# Side-chain requirements of a nanobody against a carrier domain

The most distinctive residue of this site is the serine of an Asp-Ser-Leu motif, the usual attachment point for a carrier protein's phosphopantetheine arm. The target is a carrier domain-containing protein, possibly shown as a single domain, and the binder is a nanobody (VHH). All structures and binding outcomes here come from computation, not from experiment.

Target sequence: MWDPQFEQILRDYLPFLSADEPLTEDINLREHGLDSLAMVELLANLENAFAVRFVDEALKLETFQSPGVLWSTLSGLTAANA

Starting nanobody: QVQLVESGGGSAQPGGSLRLSCAVSGSIASDSVMGWFRQAPGKQRELVARIFIASGGTNYADSVKGRFTISRDNGWNTVYLQSNSLKPEDSAVYYCNVLQLDEELERFLRYWGQGTQVTVSS

Folding the sequences together gives this model.
Amino acid sequence: MWDPQFEQILRDYLPFLSADEPLTEDINLREHGLDSLAMVELLANLENAFAVRFVDEALKLETFQSPGVLWSTLSGLTAANA
Amino acid sequence: QVQLVESGGGSAQPGGSLRLSCAVSGSIASDSVMGWFRQAPGKQRELVARIFIASGGTNYADSVKGRFTISRDNGWNTVYLQSNSLKPEDSAVYYCNVLQLDEELERFLRYWGQGTQVTVSS
């Protein structure tokens, strides 16, 4: 289960996911409207909101394949800052 | 191949202002995010401000909101940071940054300049 702020930010980039559809860990983000522009902006907004910087393996495109992968990566980065 | 050169750093008194510039050479993708980060001695590099090239949106660190303004020159590939009401805690090396996606490499690429020193007297 992820931080509610993560879901709030991520939903802003998924125009094809309705507000009443659950954001599940396995949905394909690209199929729900996360295009190349949106991915760069989403990465930057998550860095700002969670006070982290995506580095190394986190900078792979596959990091943005699903909410589960993205959250796992992000929470790993926040733990490393502690 | 993106190269970034910062300028405009220097010394200021508390309450003073500096305008930092970042000259960009090479191609910037329209979906890039540009910004300024800073690093004080013994600290991690931290976000100061971002500007999203496509949308024109901006982000600011809480510590600089209301004092710093990021902007872009439409005629040139230059990004500015107008830094007002400077405090001693703003002293750091300021780095320009570009973030963009390379779909052929399937990676996000992050480019940094060499930095410009800002020193605010205590």

Numbering is sequential along each chain rather than by an antibody scheme, and all substitutions are in the binder. On the target, the motif serine, S36, begins a helical stretch that runs through M39, V40 and L43 to E47 and N48. A loop bearing R53, F54 and D56 leads on to L59, L61 and F64. The binder's CDR1 and CDR2 lie along the helical stretch, while CDR3 spans both regions. Each candidate is built on, and compared with, the current lead, initially the starting nanobody.

## 1. R50K/F52Y/E103L/F108Y

R50K/F52Y/E103L/F108Y is expected to be a weaker binder. In CDR2, K50 loses the arginine's salt bridge to target E47 and its hydrogen bond to the target's A44 backbone, while Y52 keeps only target E41 of its former partners. In CDR3, L103 cannot hydrogen-bond to target S36. Y108 adds a bond to the target's M39 backbone, but the polar losses may outweigh it.

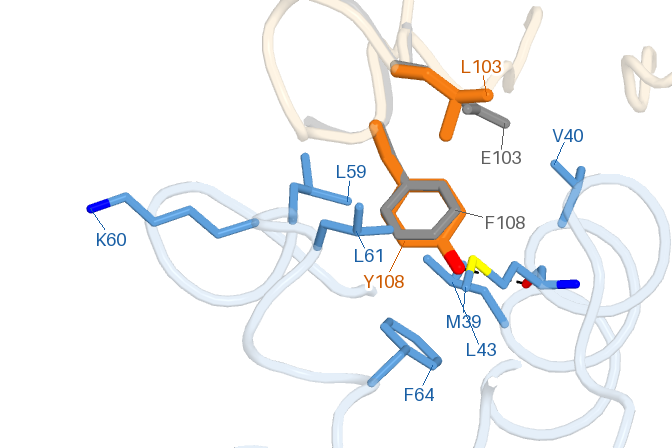
F108Y and E103L are shown with target M39, V40, L43, L59, L61 and F64, with old side chains gray, new ones orange and target residues blue. Only one of the repeated predictions is pictured each time, with dashes for its possible hydrogen bonds; some don't hold up in repeat predictions, and the text doesn't count them.

## 2. S55R/R107F/F108Y

The calculation disfavors S55R/R107F/F108Y. In CDR2, R55 forms a salt bridge with target E41, which serine only grazed. In CDR3, F107 trades a hydrogen bond to the target's D56 backbone for contact with target L59 and K60. Y108 again bonds to target M39, and its hydroxyl may be costly to bury in such a nonpolar pocket.

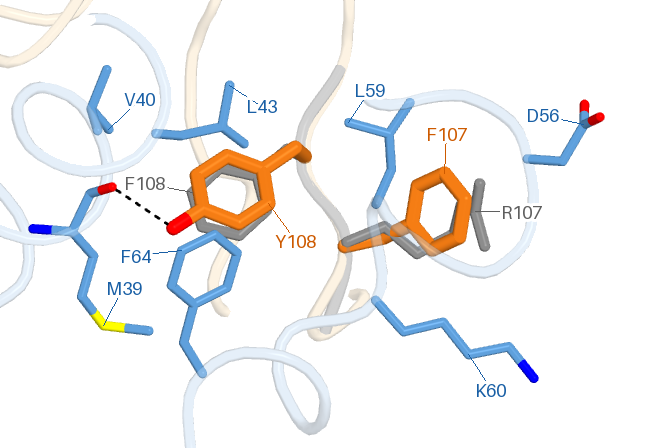
F108Y and R107F are shown with target M39, V40, L43, D56, L59, K60 and F64.

## 3. F52L/R107K/F108L

F52L/R107K/F108L is predicted to be very harmful. No reliable binding mode emerges, so only the old contacts can be read. Binder F52 lay against target E41, A44 and N45, binder R107 bonded to the target's D56 backbone, and binder F108 filled the hydrophobic pocket. Removing both rings plausibly leaves too little surface to hold the complex.

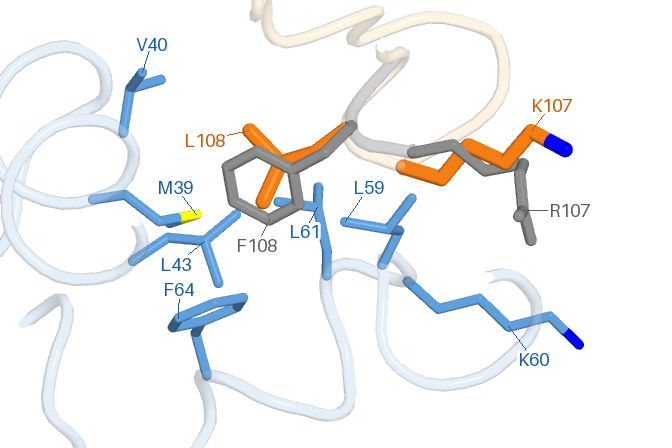
F108L and R107K are shown with target M39, V40, L43, L59, K60, L61 and F64.

## 4. D31L/N59Q

D31L/N59Q is expected to be a stronger binder and becomes the current lead. In CDR1, L31 keeps the contact with target L37 and adds target S36, and leucine probably suits that nonpolar neighbor better than a carboxylate does. In CDR2, the longer Q59 exchanges contact with target N48 for a hydrogen bond to target N45. Either substitution could carry the gain.

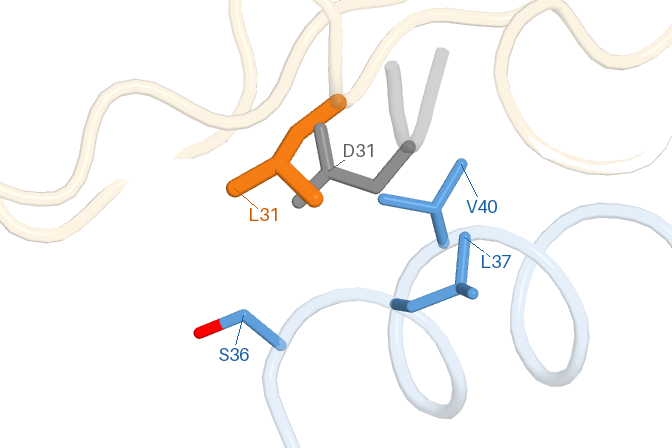
D31L is shown with target S36, L37 and V40.

## 5. E106N/F108L

E106N/F108L is expected to hurt badly, and the lead stands. In CDR3, N106 preserves the glutamate's contacts with target L61, including a bond between backbones. L108 keeps its own backbone bond to target L59 but no longer reaches target M39 or L61. An underfilled pocket is the likelier cause.

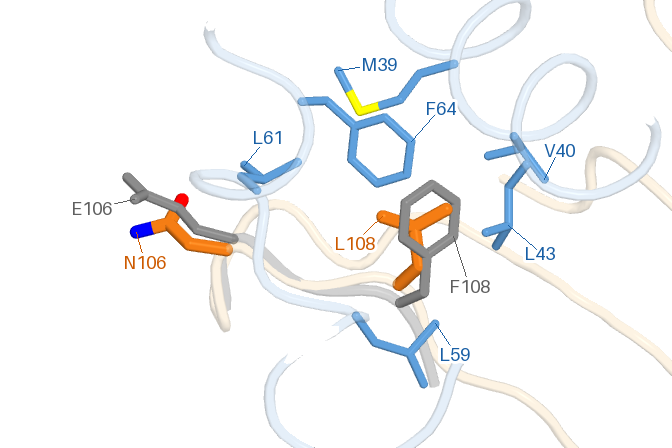
F108L and E106N are shown with target M39, V40, L43, L59, L61 and F64.

## 6. R50A/E103F/F108T

The calculation strongly disfavors R50A/E103F/F108T and cannot place the binder with confidence. A50 cannot form the salt bridge to target E47, F103 has no polar group for target S36, and T108 is much smaller than the ring it replaces. Any of these losses could contribute.

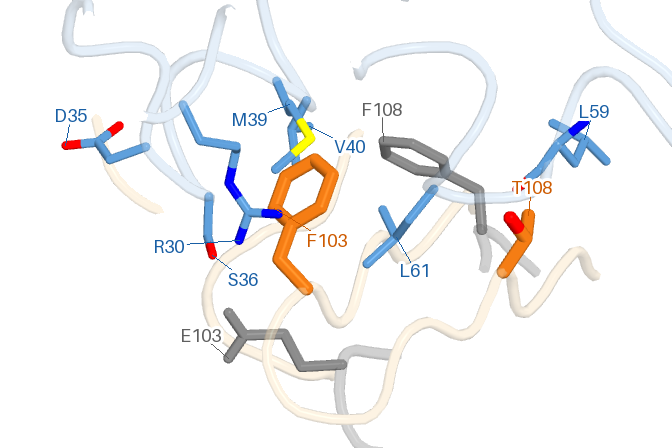
F108T and E103F, laid onto the earlier design's pose, are shown with target R30, D35, S36, M39, V40, L59 and L61.

## 7. V33A/F52Y/S55H/E106N

V33A/F52Y/S55H/E106N is predicted to be helpful and becomes the current lead. In CDR1, A33 withdraws from target V40, which Y52 now contacts along with target E41 and A44, so the smaller residue may make room for the ring. H55 gains a hydrogen bond to target E41. The gain comes despite binder R50 losing its salt bridge. N106 keeps the contacts with target L61, and its presence here points to F108L as the problem in candidate 5.

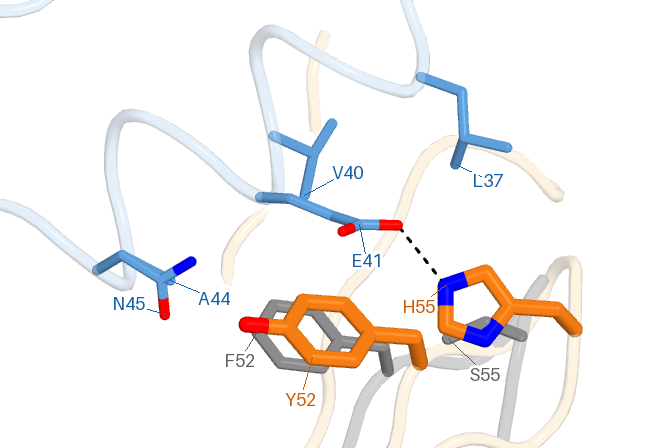
F52Y and S55H are shown with target L37, V40, E41, A44 and N45.

## 8. Q59H/N106Y/R110D

Q59H/N106Y/R110D is expected to be a much weaker binder. H59 gains a hydrogen bond to target N48, and Y106 retains the contacts with target L61. In CDR3, however, D110 loses the arginine's salt bridge to target E47 and its bond to the target's F54 backbone. Charge reversal near a glutamate is the probable liability, even though binder R50 recovers its own bridge.

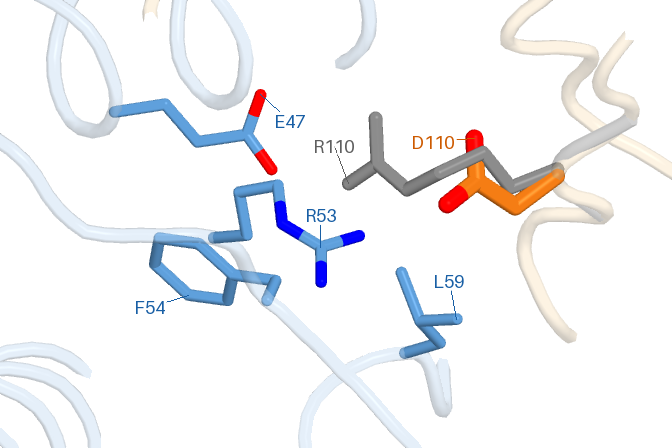
R110D is shown with target E47, R53, F54 and L59.

## 9. L31V/R50K

L31V/R50K is predicted to be very harmful. The shorter V31 stays on target S36 but moves from target L37 to V40. K50 keeps target A44 and gains a hydrogen bond to target N45, while binder R110 loses its bond to the target's F54 backbone. These modest shifts do not readily explain so large a drop.

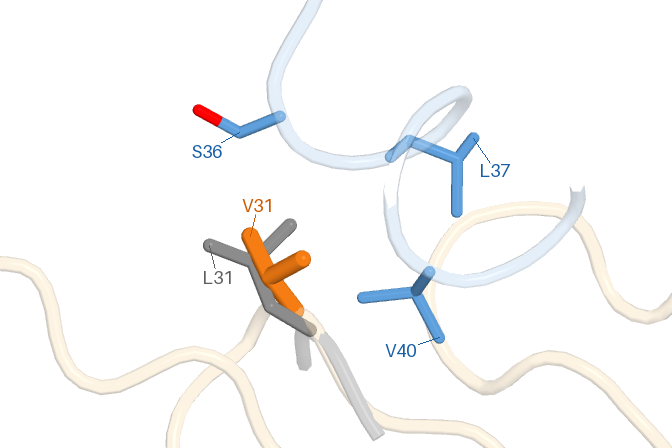
L31V is shown with target S36, L37 and V40.

## 10. Y52D/L99Y/L101Y/F108T

Y52D/L99Y/L101Y/F108T is expected to hurt severely, and no dependable complex is modelled. D52 puts a negative charge where a ring met target E41. Bulky tyrosines replace the CDR3 leucines that contacted target S36, V40, L43 and L61, while T108 removes the pocket's ring. Repulsion, crowding and lost burial are all plausible.

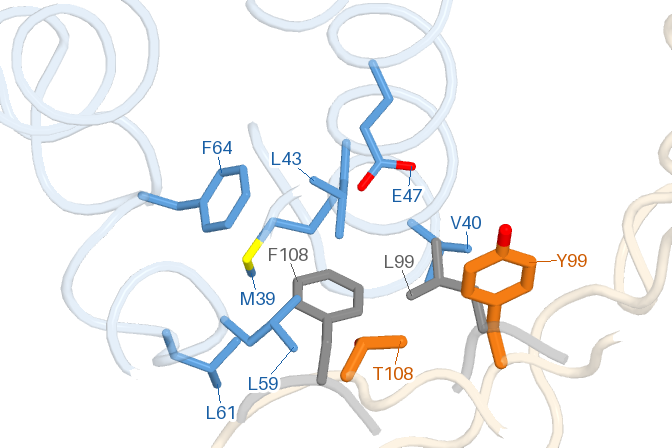
F108T and L99Y, laid onto the earlier design's pose, are shown with target M39, V40, L43, E47, L59, L61 and F64.

## 11. N106G/R110T

The calculation disfavors N106G/R110T. G106 keeps the backbone bond to target L61, which needs no side chain, but loses the packing there, as does binder F108. T110 makes no lasting contact, giving up target E47, R53 and F54. Threonine is presumably too short for this polar patch, and glycine may loosen the loop.

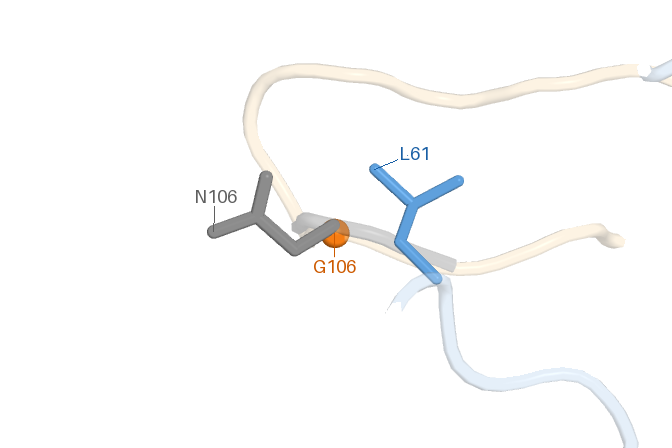
N106G is shown with target L61.

## 12. N106W/F108M/R110Y

N106W/F108M/R110Y is expected to be a far weaker binder, with no trustworthy placement. W106 adds bulk where asparagine met target L61, M108 swaps the pocket's rigid ring for a flexible chain, and Y110 cannot form a salt bridge with target E47. Their effects cannot be separated.

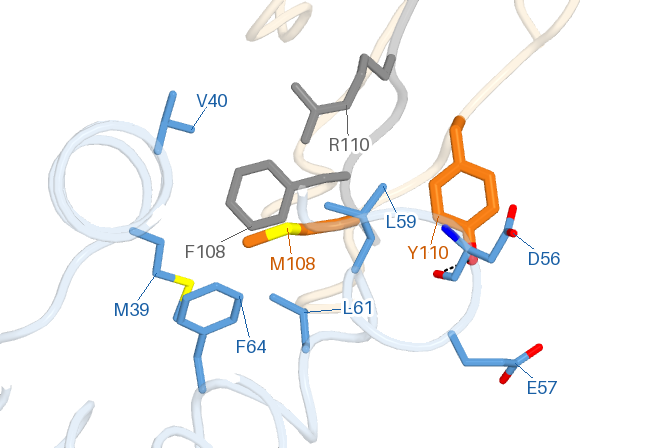
F108M and R110Y are shown with target M39, V40, D56, E57, L59, L61 and F64.

## 13. L99E/N106M/R107H

L99E/N106M/R107H is predicted to be highly harmful, and its orientation on the target is uncertain. E99 brings a charge to where leucine met target L43, a likely penalty on a nonpolar surface. H107 may be too short to reach the target's D56 backbone, while the effect of M106 beside target L61 is unknown.

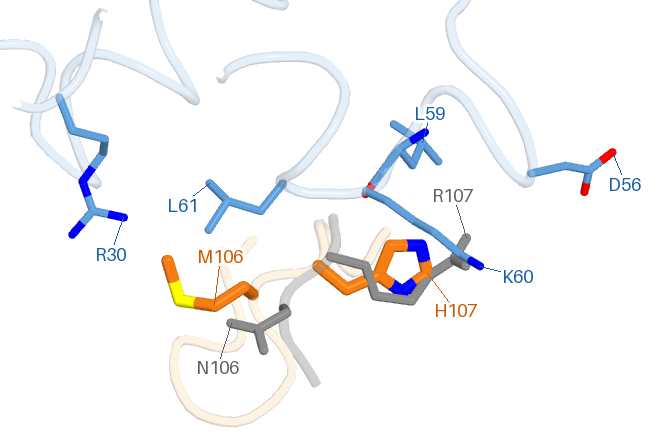
R107H and N106M are shown with target R30, D56, L59, K60 and L61.

## 14. R50M/H55K/F108V

R50M/H55K/F108V is strongly disfavored by the calculation. M50 only brushes target A44, while K55 bonds to target E41 through the backbone and reaches target Y13. V108 keeps target V40, L43 and L59 but loses M39, L61 and F64. Binder L31 and L99 also lose their contacts, suggesting that the binder shifts over a poorly filled pocket.

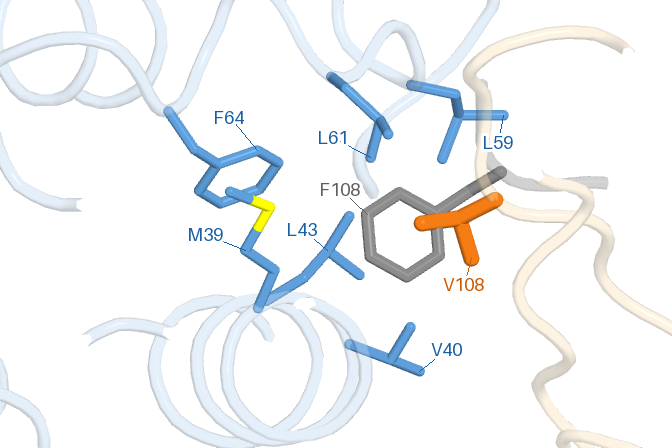
F108V is shown with target M39, V40, L43, L59, L61 and F64.

## 15. S32Y/R107S/F108H/R110K

S32Y/R107S/F108H/R110K is expected to hurt greatly, and the model settles on no clear arrangement. In CDR1, Y32 enlarges a residue that just skimmed target V40. S107 and K110 remove the guanidinium groups beside the target's D56 and F54 backbones. H108 keeps a ring, but a smaller, polar one that probably suits the pocket poorly.

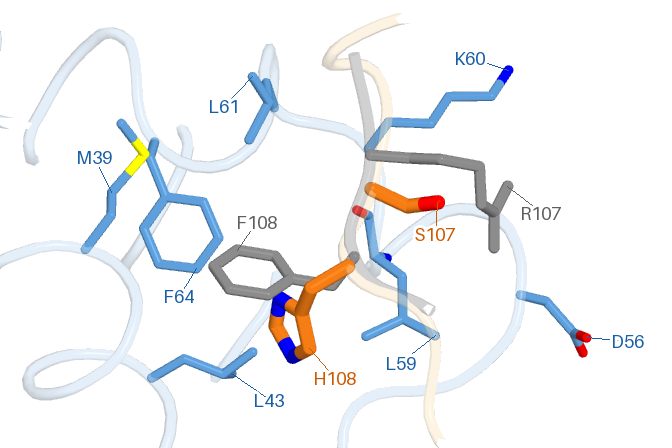
F108H and R107S, laid onto the earlier design's pose, are shown with target M39, L43, D56, L59, K60, L61 and F64.

## 16. L31R/L101F/F108Q

L31R/L101F/F108Q is expected to be a much weaker binder. R31 hydrogen-bonds to target S36 as binder E103 lets go of it, and F101 exchanges target V40 for M39. Q108 bonds to the target's M39 backbone but loses packing against target L59, L61 and F64. As with tyrosine, a polar bond here does not appear to compensate for a poorer hydrophobic fit.

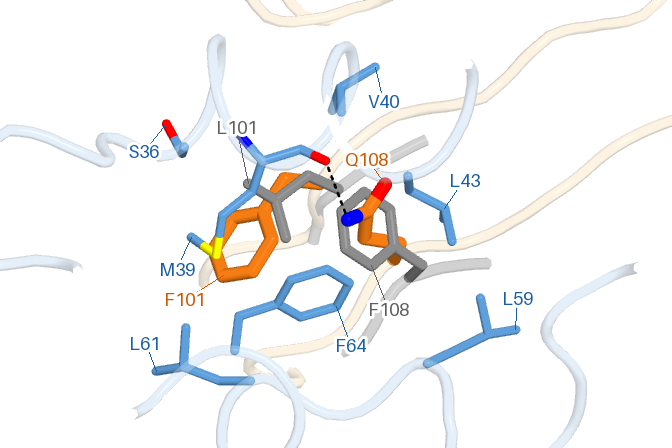
F108Q and L101F are shown with target S36, M39, V40, L43, L59, L61 and F64.

## 17. Y52L/L99I/R110K

Though chemically conservative, Y52L/L99I/R110K is predicted to be very harmful. L52 keeps target E41 but loses V40 and A44, and the β-branched I99 makes only glancing contact with target L43. K110 preserves the polar bonds to target E47 and F54 but no longer lies against R53. Thinner packing across these positions may add up.

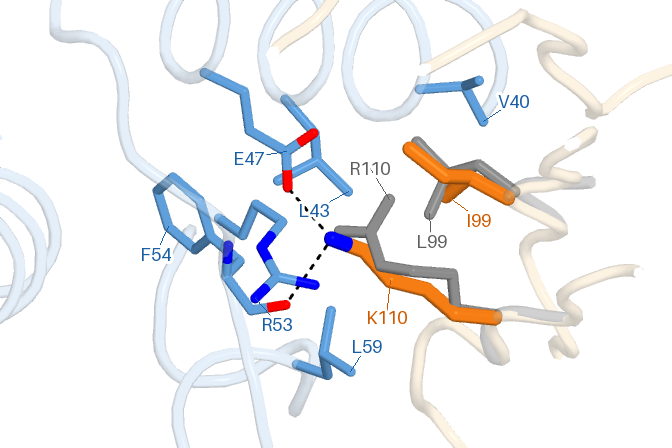
R110K and L99I are shown with target V40, L43, E47, R53, F54 and L59.

## 18. L31N/L101A/D102S

L31N/L101A/D102S is expected to help and becomes the current lead. N31 keeps the contacts with target S36 and L37 and adds a hydrogen bond to S36. A101 largely vacates target S36, V40 and L61, and S102 removes a charge that had no steady partner. Binder L99 regains target V40, and binder E103 switches from target S36 to a salt bridge with R30. A smaller CDR3 may seat more favorably, although binder N106 loses some packing and binder R107 its bond to target D56.

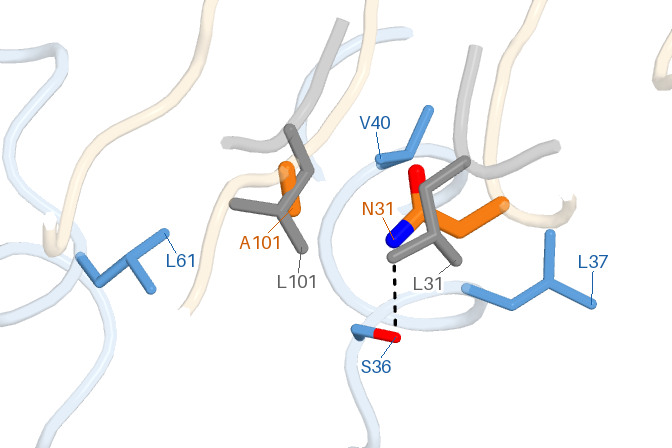
L31N and L101A are shown with target S36, L37, V40 and L61.

## 19. R50N/Y52H/A54N

The calculation strongly disfavors R50N/Y52H/A54N. Within CDR2, N50 nearly loses target A44, while H52 and N54 keep target E41 and L37, respectively. Farther away, binder R110 loses its contacts with target R53 and F54. The binder may tilt, but the local changes explain little.

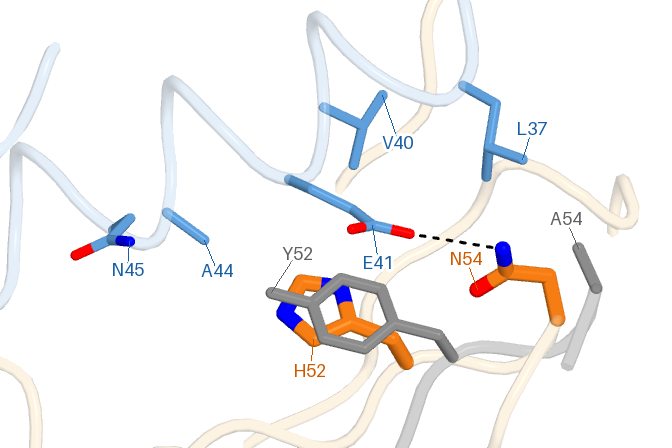
Y52H and A54N are shown with target L37, V40, E41, A44 and N45.

## Final design and site requirements

Candidate 18 is the best overall and is expected to be a much stronger binder than the starting nanobody. Its interface is modelled with confidence, and it carries D31N/V33A/F52Y/S55H/N59Q/L101A/D102S/E106N.

Final nanobody: QVQLVESGGGSAQPGGSLRLSCAVSGSIASNSAMGWFRQAPGKQRELVARIYIAHGGTQYADSVKGRFTISRDNGWNTVYLQSNSLKPEDSAVYYCNVLQASEELNRFLRYWGQGTQVTVSS

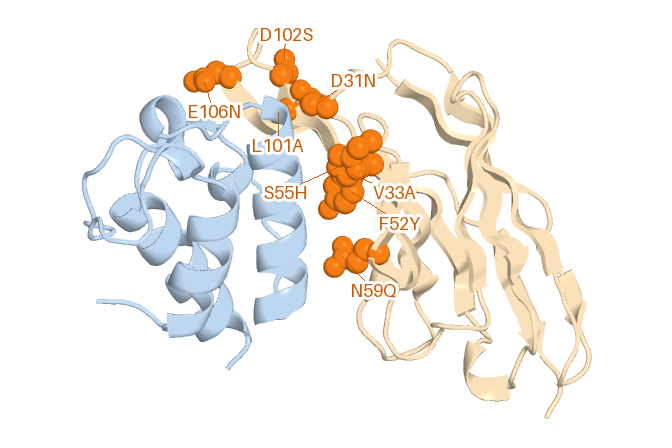
The whole final complex is shown with the target pale blue, the binder pale orange and side chains that differ from the start as orange spheres.

The predictions favor phenylalanine at binder position 108, filling the pocket of target M39, V40, L43, L59, L61 and F64, with leucine at 99 alongside. Backbone bonds from binder 106 and 108 to target L61 and L59 secure this region. Every candidate replacing F108 fares worse, although no substitution is tested alone.

At the polar edge, the predictions favor arginine at binder 110, bridging to target E47 and bonding to the F54 backbone, while binder framework residues F37 and W112 lie against target R53. The binder's arginines at 50 and 107 also appear worth keeping. Along the helix, the favored combination has tyrosine at 52 and histidine at 55 facing target E41, asparagine at 31 bonding to target S36, glutamate at 103 pairing with target R30, and small residues at 33 and 101.

The predictions argue against smaller or more polar side chains at binder 108, charge or bulk at 99, and the loss of arginine at 110. Above all, they disfavor trading hydrophobic fit in the pocket for an extra hydrogen bond.